User: The target is the PCI domain of mouse COP9 signalosome complex subunit 2.

Target sequence: AHTDFFEAFKNYDESGSPRRTTCLKYLVLANMLMKSGINPFDSQEAKPYKNDPEILAMTNLVSAYQNNDITEFEKILKTNHSNIMDDPFIREHIEELLRNIRTQVLIKLIKPYTRIHIPFISKELNIDVADVESLLVQCILDNTIHGRIDQVNQLLELDHQKR

Starting binder: SPSPAERARRRVLAFIRRQLARIGRMIARLRRRIAKKSPRESIFDRRTLRIATSIHRAARRLYEEEAQ

Advisor: All structures and outcomes here are computed predictions, untested by experiment.

User: Would V12W+M26Y+R40S+R50L bind more weakly or more strongly than the starting binder?

Advisor: Probably neither; predicted binding is roughly equal, so the start remains the parent sequence, the best so far. In the binder's first helix, Trp12 adds contacts including target Phe9 and Leu24, and Tyr26 hydrogen-bonds to target Leu33's backbone. In the second, positions 40 and 50 lose their polar contacts, perhaps cancelling those gains.

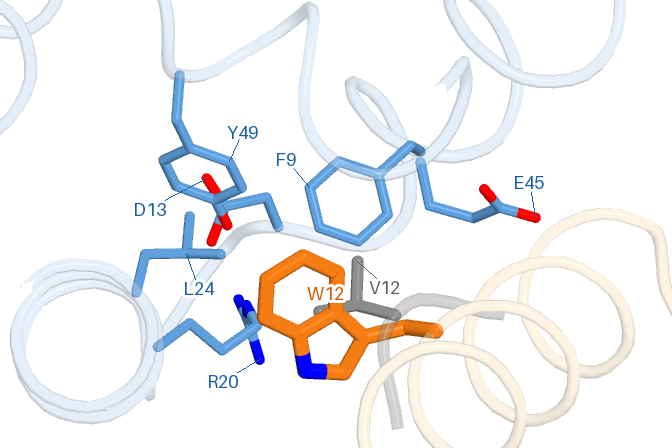
V12W (old side chain gray, new orange) with target residues in blue, including Phe9, Leu24 and Tyr49. Here and below, any dashes link polar atoms that lie close in one sampled model; the text counts only contacts that most of the models share.

User: Claim: Q19E binds better than the parent sequence. Agree or disagree?

Advisor: Disagree; it is predicted to be about equal. Binder Glu19 still rests on target Leu27 and adds Pro40, but its charge finds no partner.

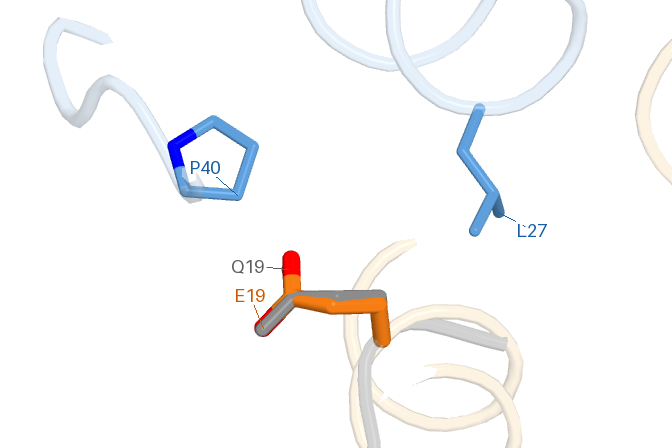
Q19E with target Leu27 and Pro40.

User: Does M26K+H56Y+E65L weaken or strengthen the association?

Advisor: Neither, as modelled. Binder Lys26 keeps target Met34 and hydrogen-bonds to Asn31, but binder Arg22 loses its own bond there. Binder Tyr56 only grazes the target, and Leu65 gives up a salt bridge.

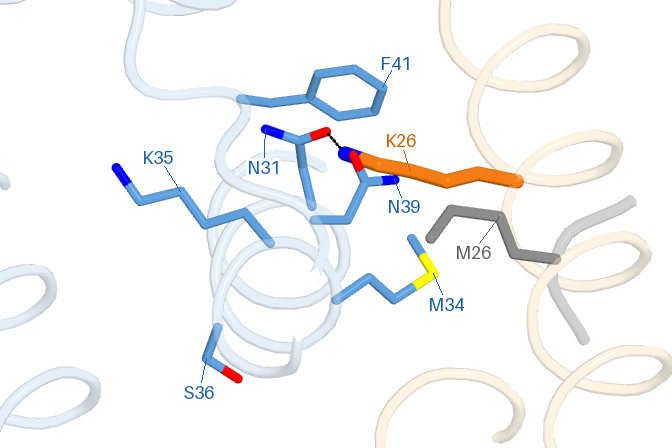
M26K with target Asn31, Met34 and Phe41.

User: Is A8E+Q19E+R47G worse at binding?

Advisor: No, it is predicted to be equivalent. Binder Glu8 leaves target Phe9, Glu19 stays on target Leu27, and removing Arg47 costs bonds to target Asn100 and Asp142. The contacts don't show why these losses are tolerated.

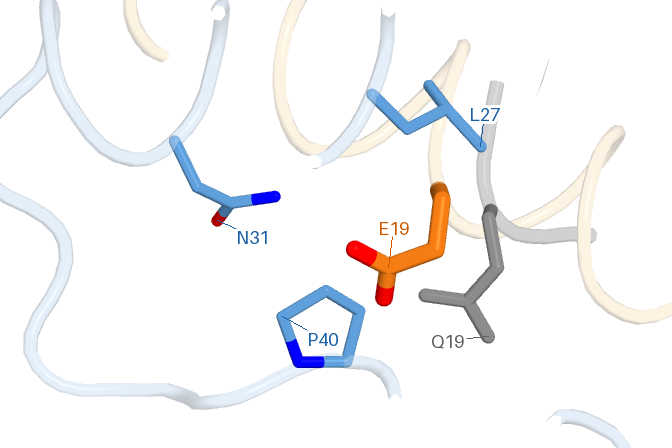
Q19E with target Leu27, Asn31 and Pro40.

User: If we make R9E+Q19V+T48W+E66T, do we lose affinity?

Advisor: Yes, predicted affinity falls sharply, and the binder cannot be placed reliably. Binder Thr66 cannot reproduce glutamate's salt bridges to target Arg19 and Arg20, and bulky Trp48 might crowd target Leu33 and Tyr65, but no single swap can be blamed.

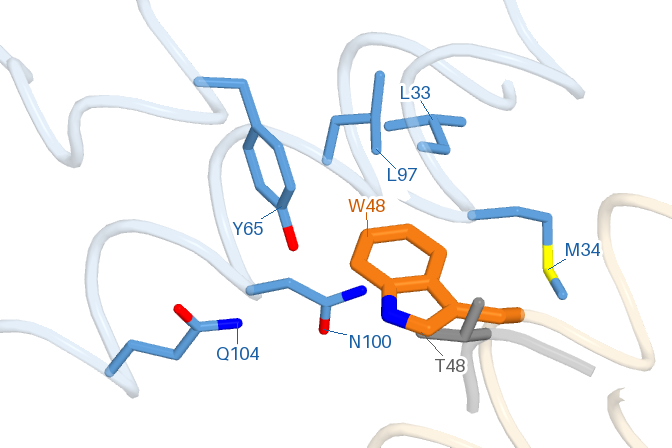
T48W with target Leu33, Met34 and Tyr65.

User: Would A8K+Q19W+E66H bind more weakly or more strongly?

Advisor: More weakly, by prediction. Binder Lys8 leaves target Phe9, Trp19 shifts to target Asn31, Ile38 and Pro40, and His66 trades two salt bridges for mostly aromatic packing. Both designs lacking Glu66 suffer, suggesting its charge matters, though neither isolates it.

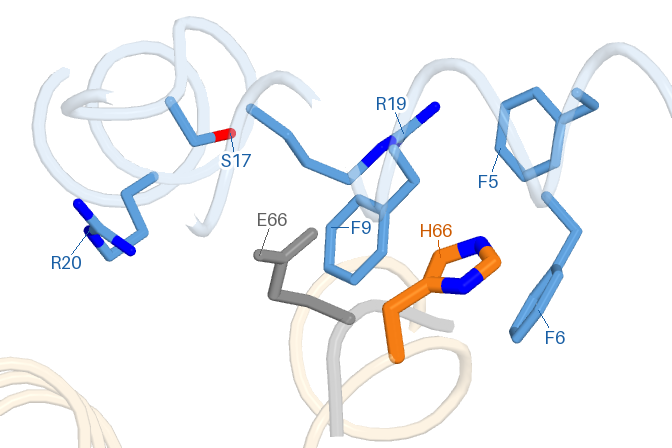
E66H with target Phe5, Phe9, Arg19 and Arg20.

User: Claim: A5R+A8E+I43A+F44R is a better binder. Agree or disagree?

Advisor: Disagree; computed binding is about equal. Binder Arg44 loses phenylalanine's packing on target Thr103, Gln104 and Ile107, while Glu8 and Ala43 make only glancing contacts. A new salt bridge from binder Arg5 to target Asp13 may compensate.

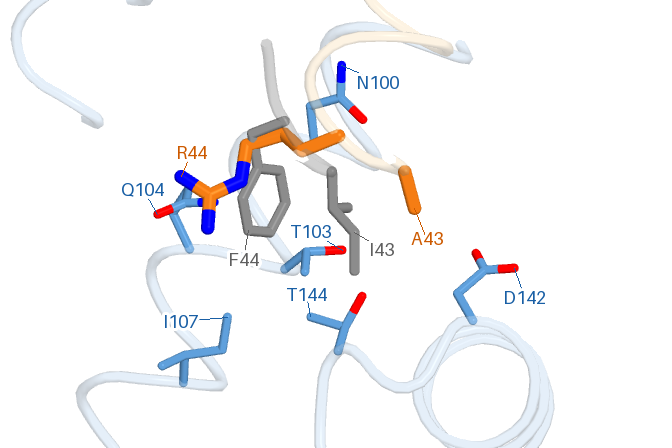
F44R+I43A with target Thr103, Gln104, Ile107 and Thr144.

User: Does E65L alone weaken or strengthen the association?

Advisor: It is predicted to do neither. Binder Leu65 lies against target Arg19 as glutamate does, so the lost salt bridge appears dispensable.

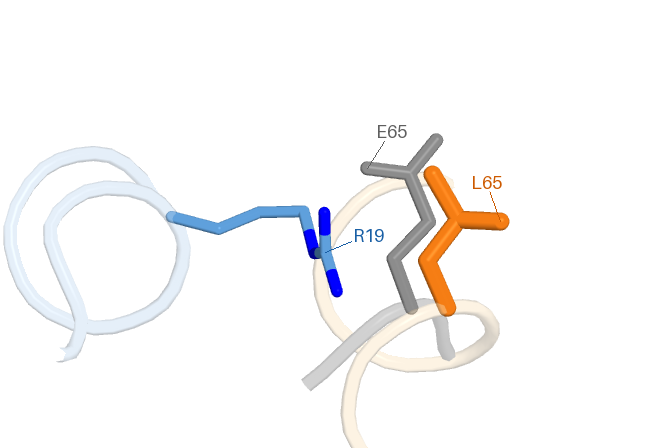
E65L with target Arg19.

User: Is R22Y+R40Q+A58D worse at binding?

Advisor: Yes, it is predicted to be worse. Replacing binder Arg22 removes hydrogen bonds to target Asn31 and Ser36, and Gln40 makes no lasting contact. Binder Asp58 loses target Tyr26 and puts a charge against Phe89, which is plausibly costly on an aromatic surface.

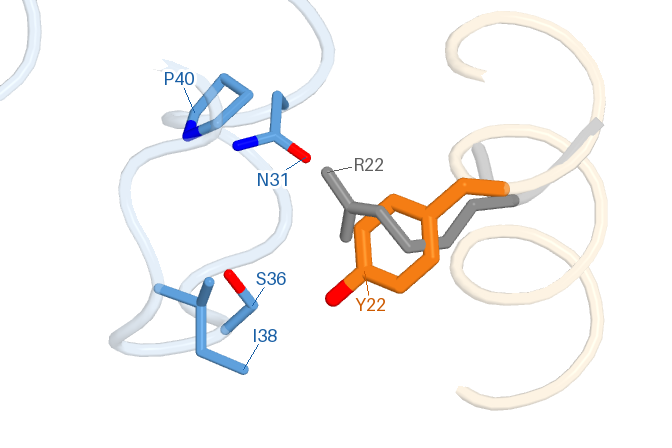
R22Y with target Asn31, Ser36 and Ile38.

User: If we make M26K+I43R+A58G+E65L, do we lose affinity?

Advisor: No, predicted affinity rises slightly, and this becomes the parent sequence. Binder Arg43 settles against target Thr144, which isoleucine only brushes. Binder Lys26 and Leu65 keep target Met34 and Arg19, respectively, while Gly58 loosens contact with target Tyr26 and Phe89. The contacts don't single out a cause.

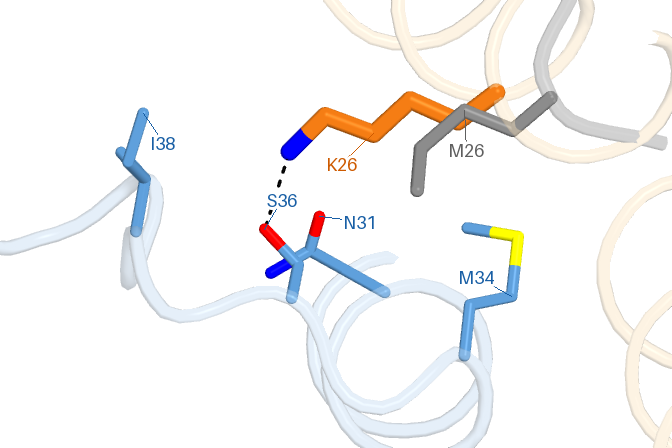
M26K with target Asn31, Met34 and Ser36.

User: Would V12E+I27M+R40A bind more weakly or more strongly than this new parent?

Advisor: More strongly, as modelled, and all three swaps carry forward. Where valine offers only packing, binder Glu12 forms a salt bridge with target Arg20 and a hydrogen bond with Tyr49. That may explain the gain, though it isn't isolated. Binder Met27 keeps target Met34, and Ala40 sheds only a marginal contact.

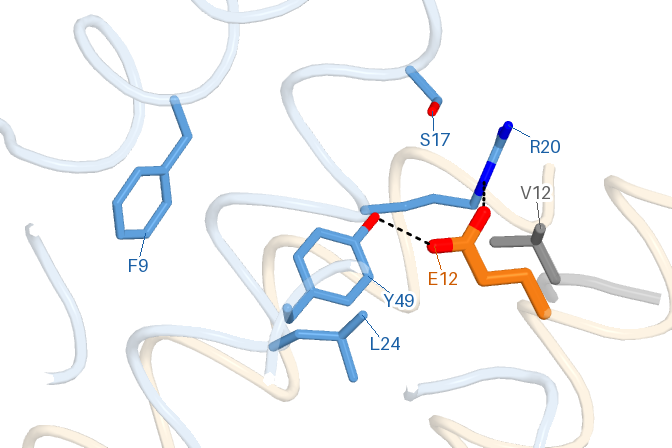
V12E with target Phe9, Arg20 and Tyr49.

User: Claim: E12L+M27I+F44R+G58A improves on the parent sequence. Agree or disagree?

Advisor: Disagree; it is predicted to bind far worse. Binder Leu12 loses the bridge to target Arg20, and Arg44 leaves target Asn100 and Gln104 while bonding to Tyr65 and Asn68. Binder Ile27 keeps its packing and Ala58 regains some. Since an earlier design tolerates F44R, and valine is workable at 12, the combination may account for the size of the drop.

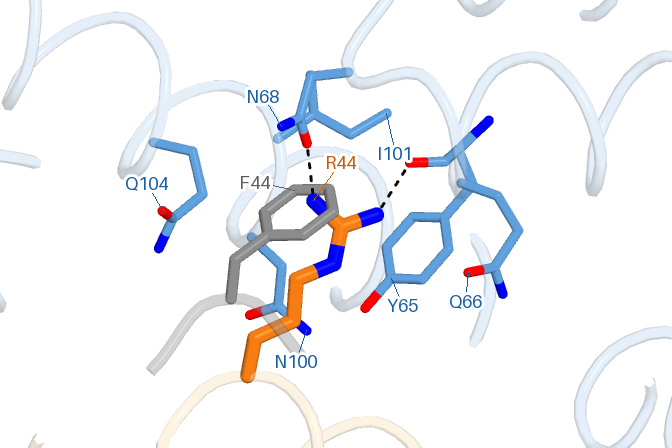
F44R with target Tyr65, Asn68, Asn100 and Gln104.

User: Does A8E weaken or strengthen the association?

Advisor: Neither, by prediction. Binder position 8 has no stable target contact here as either alanine or glutamate, so the charge probably has little to act on.

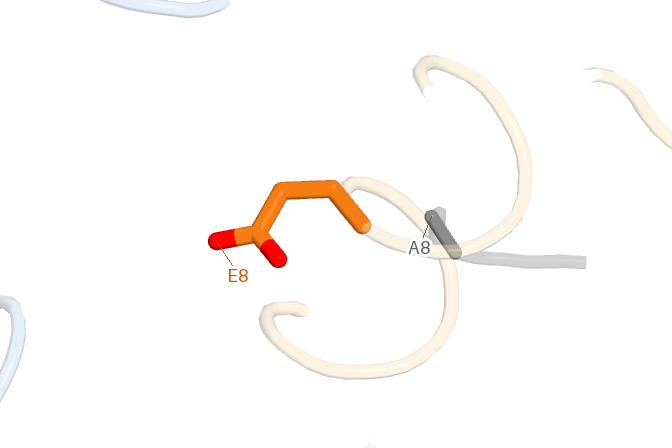
A8E, with no target residue near enough to draw.

User: Is R47G alone worse at binding?

Advisor: No, it is predicted to be better, and becomes the parent sequence. Binder Arg47's bonds to target Asp142 and Thr144 vanish, but binder Arg43, one helical turn away, now hydrogen-bonds to target Asn100 and Gln104 and lies against Thr103. Removing one arginine may make room for the other. That would also fit the earlier neutral design containing R47G, which has isoleucine at 43.

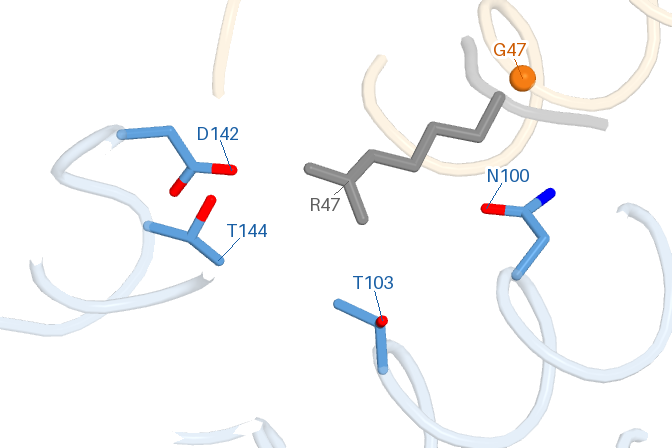
R47G with target Asn100, Thr103, Asp142 and Thr144.

User: If we make R22I+L30A+R43A+L65E, do we lose affinity?

Advisor: No, predicted affinity is kept, and the parent stays. All four binder positions lose contact, including Arg43's bonds to target Asn100 and Gln104. The contacts don't explain this tolerance, which casts doubt on those bonds as the source of the previous gain.

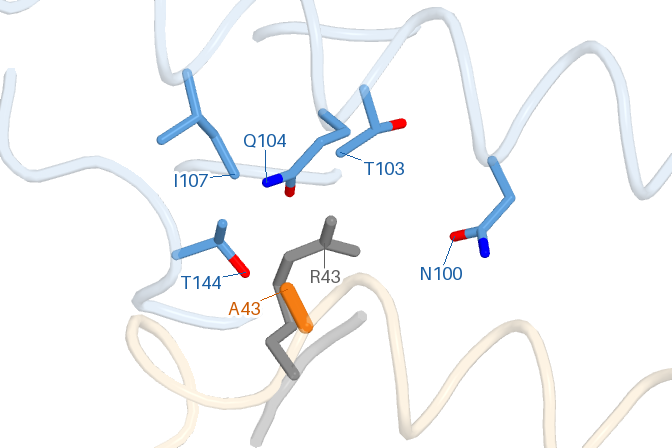
R43A with target Asn100, Thr103 and Gln104.

User: Would I23K+F44W+T48V bind more weakly or more strongly?

Advisor: Far more weakly, as computed. Binder Lys23 gains polar bonds to target Asn31 and Glu45 but abandons hydrophobic Leu27. Binder Trp44 loses the backbone hydrogen bond to target Asn100, and Val48 lacks the hydroxyl that bonds to target Tyr65. Any of these could contribute.

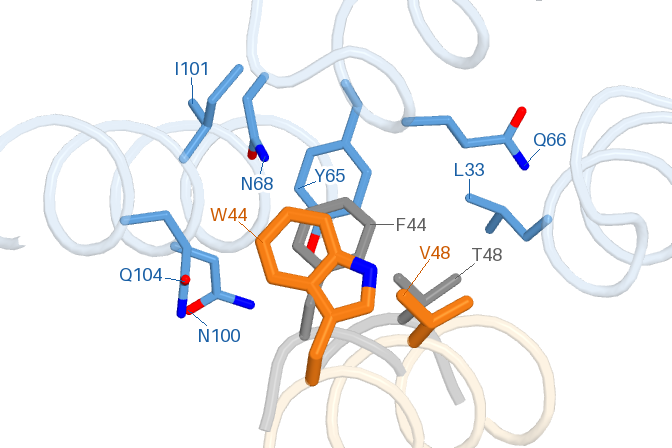
F44W+T48V with target Leu33, Tyr65, Asn100 and Gln104.

User: Claim: E12V+L30A+G47R+G58A is a better binder. Agree or disagree?

Advisor: Disagree; predicted binding is slightly worse. Binder Val12 loses the bridge to target Arg20, and Ala30 scarcely reaches target Met34. Binder Arg47 recovers its bonds while Arg43 loses its bond to target Asn100. Fuller aromatic contact at binder Ala58 may soften the loss.

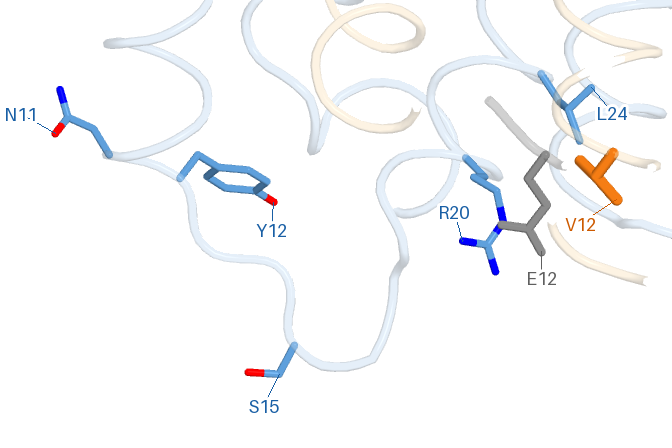
E12V with target Tyr12, Arg20 and Leu24.

User: Which design is best overall?

Advisor: The one carrying V12E+M26K+I27M+R40A+I43R+R47G+A58G+E65L. It is predicted to bind far better than the start, with a confidently modelled interface.

Final sequence: SPSPAERARRRELAFIRRQLARIGRKMARLRRRIAKKSPAESRFDRGTLRIATSIHRGARRLYELEAQ

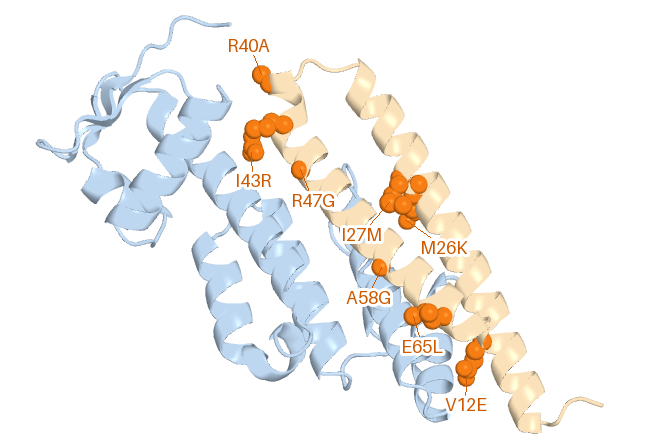
The final complex, target pale blue and binder pale orange, with side chains that differ from the start as orange spheres.

User: What does this target want from a binder?

Advisor: The predictions favor a hydrophobic center with acidic residues at one end. Binder Leu20, Ile23, Met27, Ile51, Ile55 and Leu62 cover the target surface around Tyr26, Leu27, Met34, Phe89 and Leu97, though most are never varied. Binder Glu12 and Glu66 pair with target Arg20, and Glu66 also with Arg19. The predictions also favor binder Phe44 and Thr48 beside target Tyr65, a small residue at binder position 58, and glycine over arginine at 47 in the later parent. Binder positions 8, 26, 40 and 65 appear tolerant.

They disfavor removing the binder's acids at 12 or 66, adding charge at 23 or 58, and placing tryptophan at 44 or 48, although each of these warnings rests on designs with several swaps.